Q: The target is a polymerase nucleotidyl transferase domain-containing protein from Pseudomonadota.

Target sequence: MASADRTTDPIAASLACLRGRLPPGSRVIVFGSQARGDARADSDLDLLVIEPEVRNRFDEMARLGALLGRQLIPADVVVMSDEAFEQERAQPNTLAWRAVHEGRIHEFPR

Starting minibinder: PSKEIVKKAIEELRELNKKYGAKIYVVRLFQGGESAKFKYRTARQAERFLRLILNDFADEVDRIEITVEKRQ

A model of the two together, with the target as the first chain:
């Protein structure tokens, strides 16, 4: 109830939280139950963050997760480089493939 | 195999949840000589994360540690 602004739209809150915190050229795909419209109460938001380059994906996932957690946004974040994303999206049943087929892409300005 | 490591971590998390309940659950993922730490306010959130790892990233994880912390 007394959450951050826009508590009725966790997607918008997540994107606002990450704005300016990602490298230029990054993309965010919202997928999972929230993207399909069959979310139950307290369903987590699933975010695939695609960055041009990624040195250590788990460190970046921890960084972004902490940013969202400070804003009390219950979201899981997965990070991929552009190269990994393009390679995996062509393989059925990978996370990248499912995200492309089920998700909505949000690009941030350069 | 790597999936078995993650499945065992999920089982351990569930046991910790029964024992400790409302605590901070810290999941450490190890990959080679490096690790990353993820903190969750509920065991449910930690398990959802571990299931994401199980389904899509198990091959990238060598070891998982789960600990609990007092809420600050």
């Amino acid at each position: 109830m007394a959450s951050a602004d826009r508590t009725t739209d966790p997607i918008a809150a997540s994107l606002a939280c990450l704005r300016g915190r990602l490298p230029p050229g990054s993309r965010v795909i919202v997928f999972g139950s929230q993207a399909r419209g069959d979310a139950r109460a307290d369903s987590d938001l699933d975010l695939l963050v695609i960055e041009p380059e990624v040195r250590n994906r788990f460190d970046e996932m921890a960084r972004l997760g902490a940013l969202l957690g400070r804003q009390l946004i219950p979201a899981d974040v997965v990070v991929m480089s552009d190269e990994a994303f393009e390679q995996e999206r062509a393989q059925p049943n990978t996370l990248a493939w499912r995200a492309v087929h089920e998700g909505r892409i949000h690009e941030f300005p350069r | 195999p790597s999936k078995e490591i993650v499945k065992k971590a999920i089982e351990e998390l569930r046991e910790l949840n029964k024992k400790y309940g409302a605590k901070i659950y810290v999941v450490r993922l190890f990959q080679g000589g490096e690790s990353a730490k993820f903190k969750y306010r509920t065991a449910r959130q930690a398990e959802r994360f571990l299931r994401l790892i199980l389904n899509d990233f198990a091959d990238e994880v060598d070891r998982i540690e789960i600990t609990v912390e007092k809420r600050q």

A: All structures and binding outcomes here are computed predictions, not measurements.

Q: The first trial is R48K. The binder's Arg48, on its second helix, rests against target Asp44. Should this swap be avoided?

A: No, it is predicted to boost binding. Lys48 keeps that contact and adds salt bridges to target Asp46 and Asp76, although binder Phe49 eases away from target Met61. Both side chains are positive, so lysine's compact tip probably just fits this acidic cluster better. The variant becomes the parent, the design on which further swaps are made.

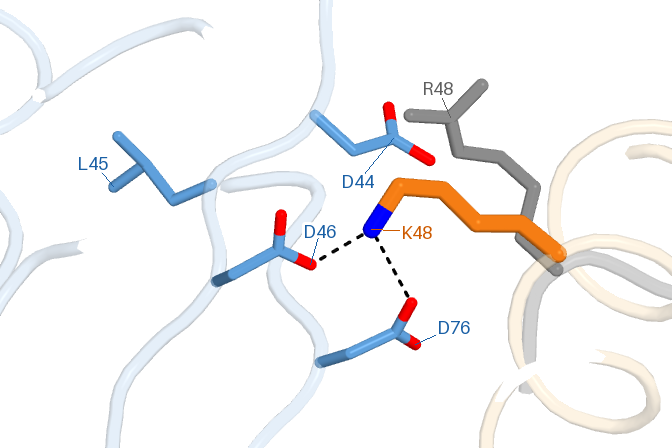
R48K near target Asp44, Leu45, Asp46 and Asp76, with the old side chain gray, the new one orange and target residues blue. These views use one predicted model apiece and draw its polar contacts as dashes; a bond that most other predictions lack is treated as absent in the text.

Q: Binder Lys23 sits in a loop, with no lasting target contact. Would the K23W variant outcompete the parent?

A: Plausibly not; the predictions look evenly matched. Tryptophan also finds no partner, presumably because the loop lies too far from the target. Lys23 stays.

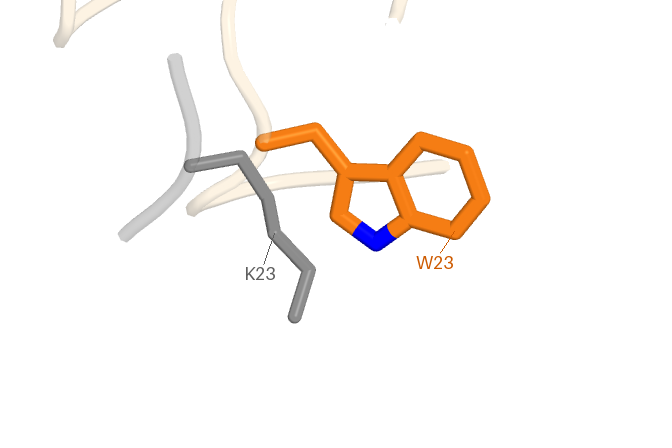
K23W, with no target residue near enough to draw.

Q: Glu60, on the binder's second helix, forms a salt bridge with target Arg57 and leans on target Phe58. Does E60I represent an improvement in binding?

A: No, a large predicted regression. The variant has no reliably modelled placement on the target. Isoleucine cannot pair with arginine's charge, which may account for the loss.

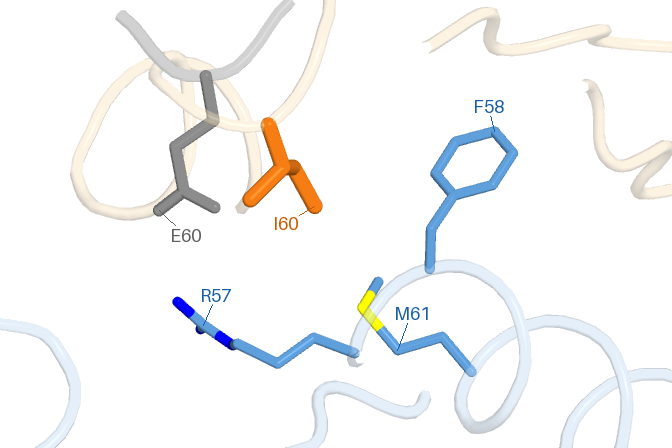
E60I beside target Arg57, Phe58 and Met61.

Q: Phe38, on the binder's second strand, lies against target Met61 and Ala62. Does F38V weaken the interaction?

A: Yes, it weakens the predicted interaction. The new contacts are uncertain, but valine is probably too short to cover this nonpolar stretch of target helix as the ring does.

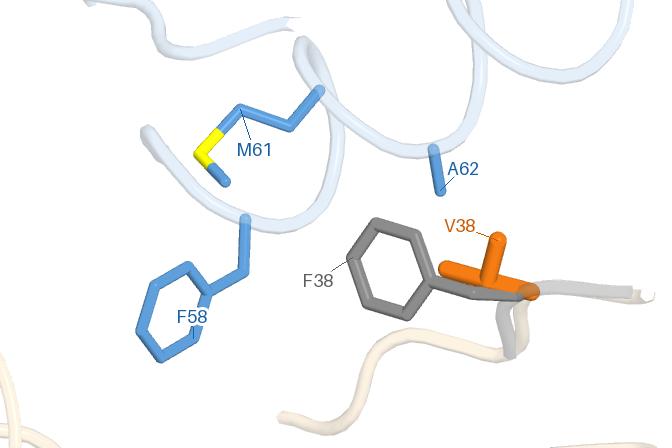
F38V superimposed on the parent's pose, with target Phe58, Met61 and Ala62.

Q: Gln31, on the binder's first strand, only grazes target Phe58. Is complex formation favoured or disfavoured by Q31N?

A: Disfavoured, in the prediction, and the binding arrangement is left unresolved. Asparagine has the same amide on a shorter stem and may not reach the ring, though so faint a contact is a thin explanation.

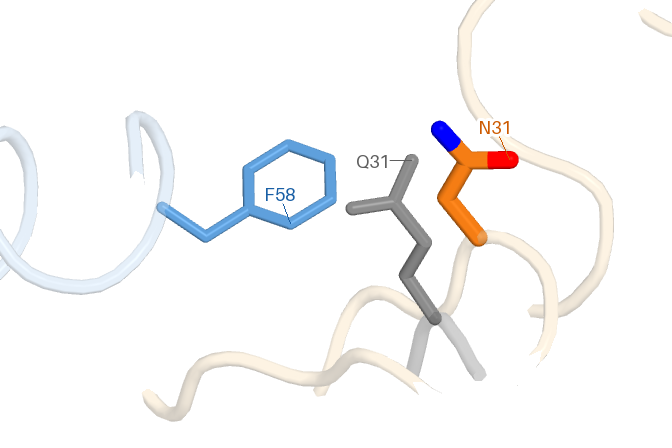
Q31N next to target Phe58.

Q: Phe49, on the binder's second helix, brushes target Met61 and Asp76. Should F49Y be avoided?

A: Yes, predicted binding drops. No trustworthy picture of the complex emerges. Tyrosine adds only a hydroxyl, so the site may lack room for it or make it costly to bury.

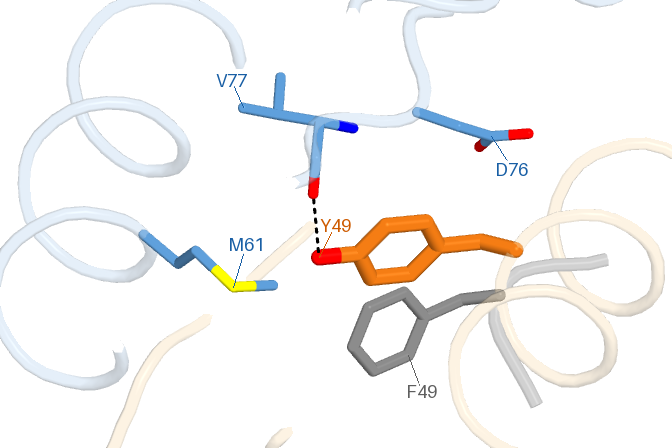
F49Y with target Met61, Asp76 and Val77.

Q: Given those same light contacts, would the F49R variant outcompete the parent?

A: No, it is expected to lose by a wide margin. How it would dock is unclear. Despite the nearby target Asp76, this spot may be too enclosed for a long, charged side chain.

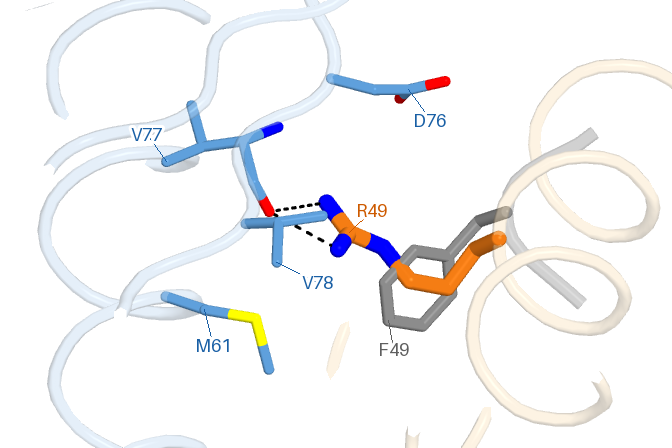
F49R among target Met61, Asp76, Val77 and Val78.

Q: Binder Lys48 touches target Asp44 and pairs with target Asp46 and Asp76. Is K48M an improvement?

A: No, a predicted regression, with no dependable geometry to inspect. Methionine is similar in length but neutral, which suggests that the acidic cluster rewards the charge itself.

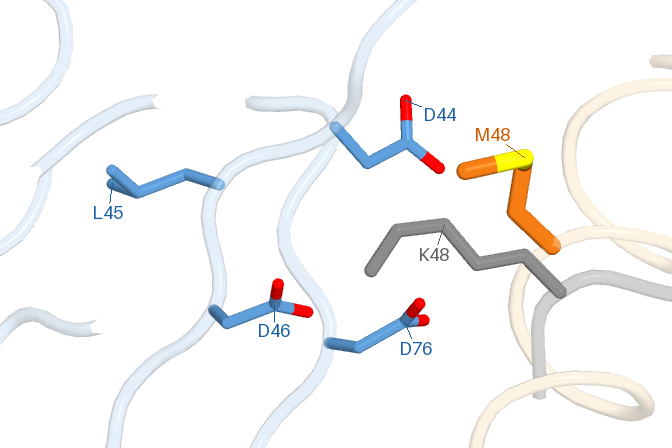
K48M facing target Asp44, Leu45, Asp46 and Asp76.

Q: F49A removes the binder ring that skims target Met61 and Asp76. Does it weaken the interaction?

A: Yes, the computed interaction weakens greatly, and the binder cannot be placed with confidence. Such light contacts hardly explain so large a loss; the ring may also fill space or support the binder's own fold.

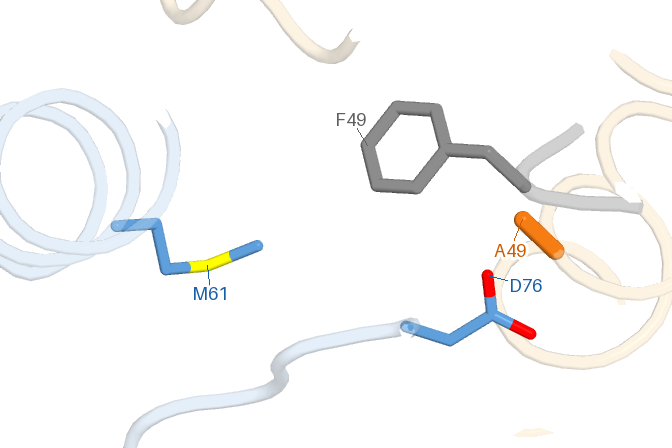
F49A near target Met61 and Asp76.

Q: Asp56, on the binder's second helix, contacts target Leu95 and makes a salt bridge with target Arg98. Does D56N favour or disfavour complex formation?

A: It is predicted to favour it, and the swap joins R48K in the parent. Binder Asn56 still meets Leu95 but gives up the salt bridge, so the contacts do not explain the gain. Perhaps a neutral amide is easier to shield from water beside leucine.

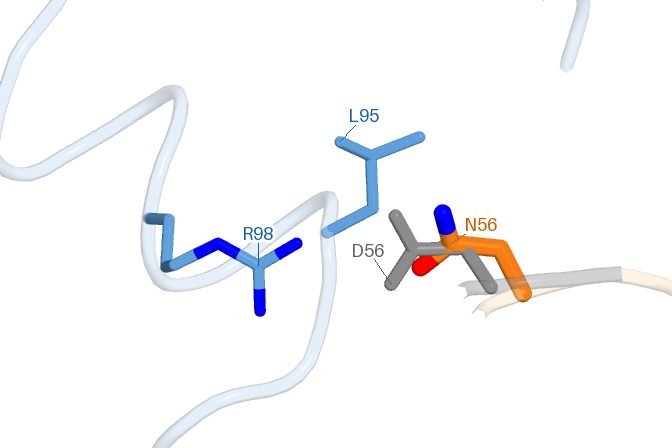
D56N alongside target Leu95 and Arg98.

Q: Leu52, on the same binder helix, nestles against target Val78. Should L52W be avoided?

A: Yes, predicted binding drops steeply. The modelled complex is too uncertain to read, but tryptophan's bulk probably overfills a space that suits leucine.

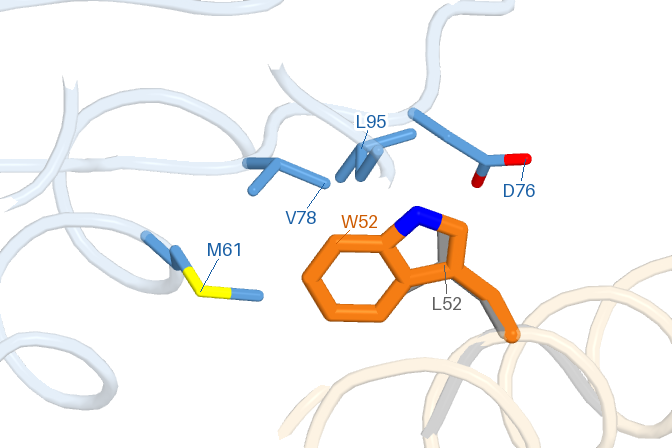
L52W overlaid on the parent's pose, with target Met61, Asp76, Val78 and Leu95.

Q: Tyr40, on the binder's second strand, makes only glancing contact with target Asp76. Would the Y40K variant outcompete the parent?

A: Yes, plausibly it would, and by a large predicted margin. Lys40 forms a salt bridge with Asp76 and a hydrogen bond to the backbone of target Ala75. Binder Phe49 also settles against Asp76, while binder Arg44 loses a salt bridge to target Asp44. A flexible, positive side chain seems well matched to this acidic strand. The parent now includes Y40K.

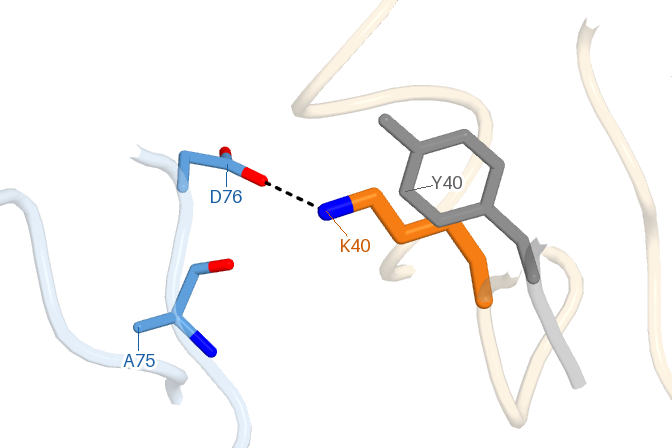
Y40K beside target Ala75 and Asp76.

Q: Binder Glu60 lies along target Arg57 and Phe58, pairing with the arginine's charge. Does E60D improve binding?

A: No, the prediction is a regression. Asp60 still touches Phe58 but loses Arg57. Together with E60I, this suggests that the position needs both negative charge and reach.

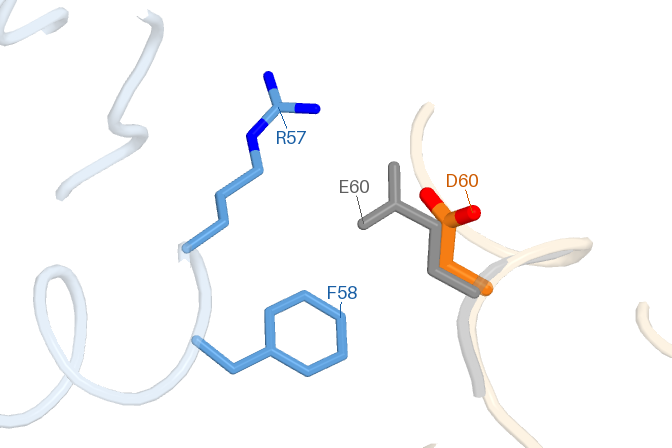
E60D with target Arg57 and Phe58.

Q: Phe57, on the binder's second helix, presses against target Arg57, Phe58 and Val78. Does F57V weaken the interaction?

A: Yes, the modelled interaction is weaker. Valine retains Arg57 and Phe58 but misses Val78. Binder Leu52 picks up target Phe31, yet binder Phe38 loses target Phe58, and binder Lys40 its hydrogen bond to target Ala75. The larger ring probably spans the patch and keeps its neighbours seated.

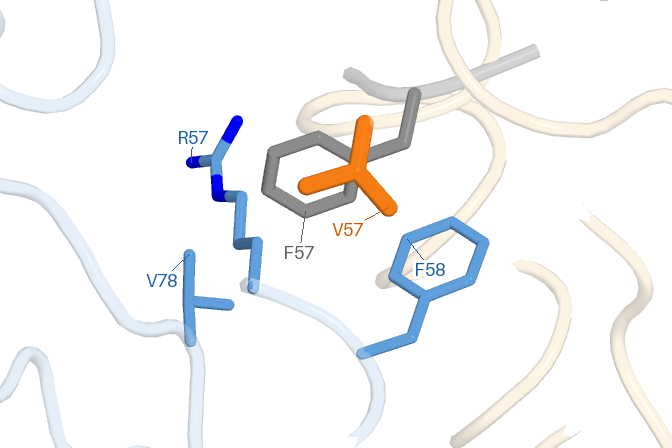
F57V among target Arg57, Phe58 and Val78.

Q: In the present parent, binder Phe49 rests on target Asp76. Is complex formation favoured or disfavoured by F49Y in this setting?

A: Strongly disfavoured, according to the prediction. Tyr49 touches target Met61 and Asp76 and hydrogen-bonds to the backbone of target Val77, while binder Lys48 slips off target Asp44. Accommodating the hydroxyl may cost more than the new bond returns. With arginine and alanine also losing, the site appears to prefer a plain nonpolar ring.

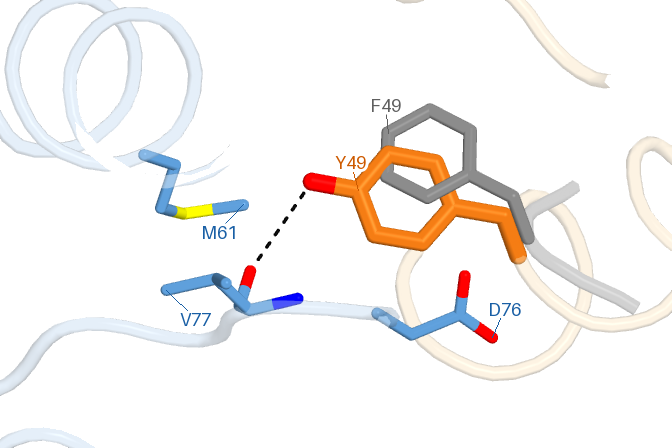
F49Y next to target Met61, Asp76 and Val77.

Q: Binder Gln31 now sits against target Phe58. Should Q31N be avoided in this parent?

A: Yes, predicted binding falls sharply. Asn31 holds no persistent contact with the target, supporting the idea that glutamine's extra length is what reaches the ring.

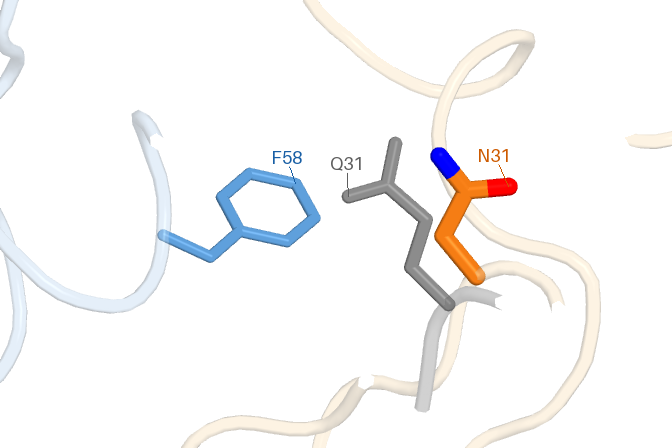
Q31N near target Phe58.

Q: Binder Phe38 now covers target Phe58, Met61 and Ala62. Would the F38Q variant outcompete the parent?

A: No, it is predicted to lose heavily. Gln38 merely skims Met61 and Ala62. Since small, nonpolar valine also loses, this surface probably calls for both size and hydrophobicity.

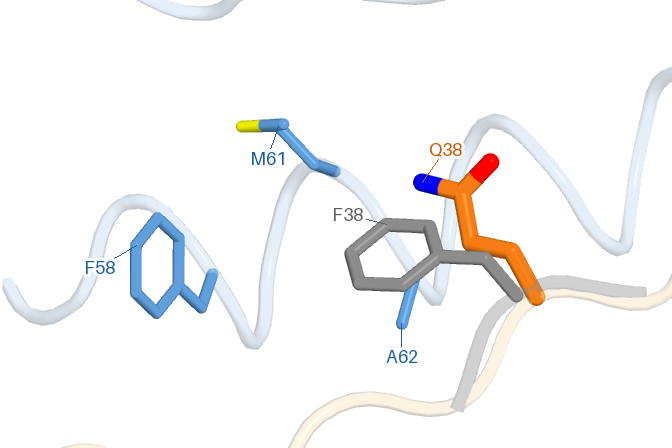
F38Q facing target Phe58, Met61 and Ala62.

Q: Gln45, on the binder's second helix, touches target Asp44. Does Q45Y represent an improvement?

A: No; predicted binding is about the same. Tyr45 contacts target Asp44 and Pro74 and hydrogen-bonds to the backbone of target Asp42, a residue that binder Arg44 now leans on too. These additions bring no clear benefit, perhaps because they only replace interactions with water. Gln45 stays.

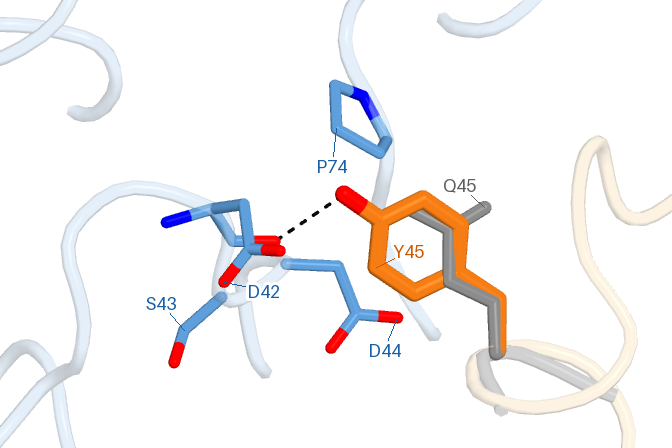
Q45Y with target Asp42, Ser43, Asp44 and Pro74.

Q: Which design comes out best overall?

A: The one carrying Y40K/R48K/D56N, which is predicted to bind far better than the start.

Its sequence: PSKEIVKKAIEELRELNKKYGAKIYVVRLFQGGESAKFKKRTARQAEKFLRLILNNFADEVDRIEITVEKRQ

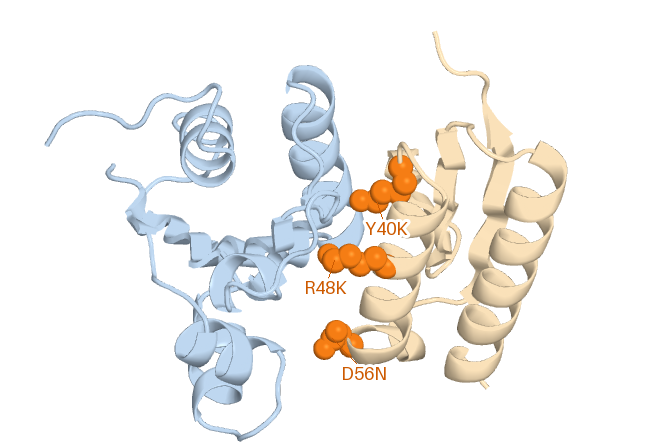
The whole final complex, with the target pale blue, the binder pale orange and the Y40K/R48K/D56N side chains as orange spheres.

Q: What does this target want from a binder?

A: The predictions favour lysines at binder positions 40 and 48, facing the acidic patch around target Asp46 and Asp76. For the nonpolar surface formed by target Phe58, Met61, Ala62 and Val78, they favour binder Phe38 and Phe57, with a moderately sized Leu52 and an unadorned ring at Phe49 nearby. Binder Leu29, Ala36 and Val61 also touch target Phe58, though no trial tests them.

Reach appears to matter at binder Gln31 and Glu60, which meet target Phe58 and Arg57 respectively, and neutral asparagine is preferred to aspartate at binder position 56, beside target Leu95.

The predictions argue against shortening binder residues 31, 38, 57 or 60, removing the charge at 48 or 60, putting polar groups at 38 or 49, stripping the ring from 49, or crowding 52 with tryptophan. They also caution against trusting added contacts alone, since a new hydrogen bond can accompany unchanged or much weaker predicted binding.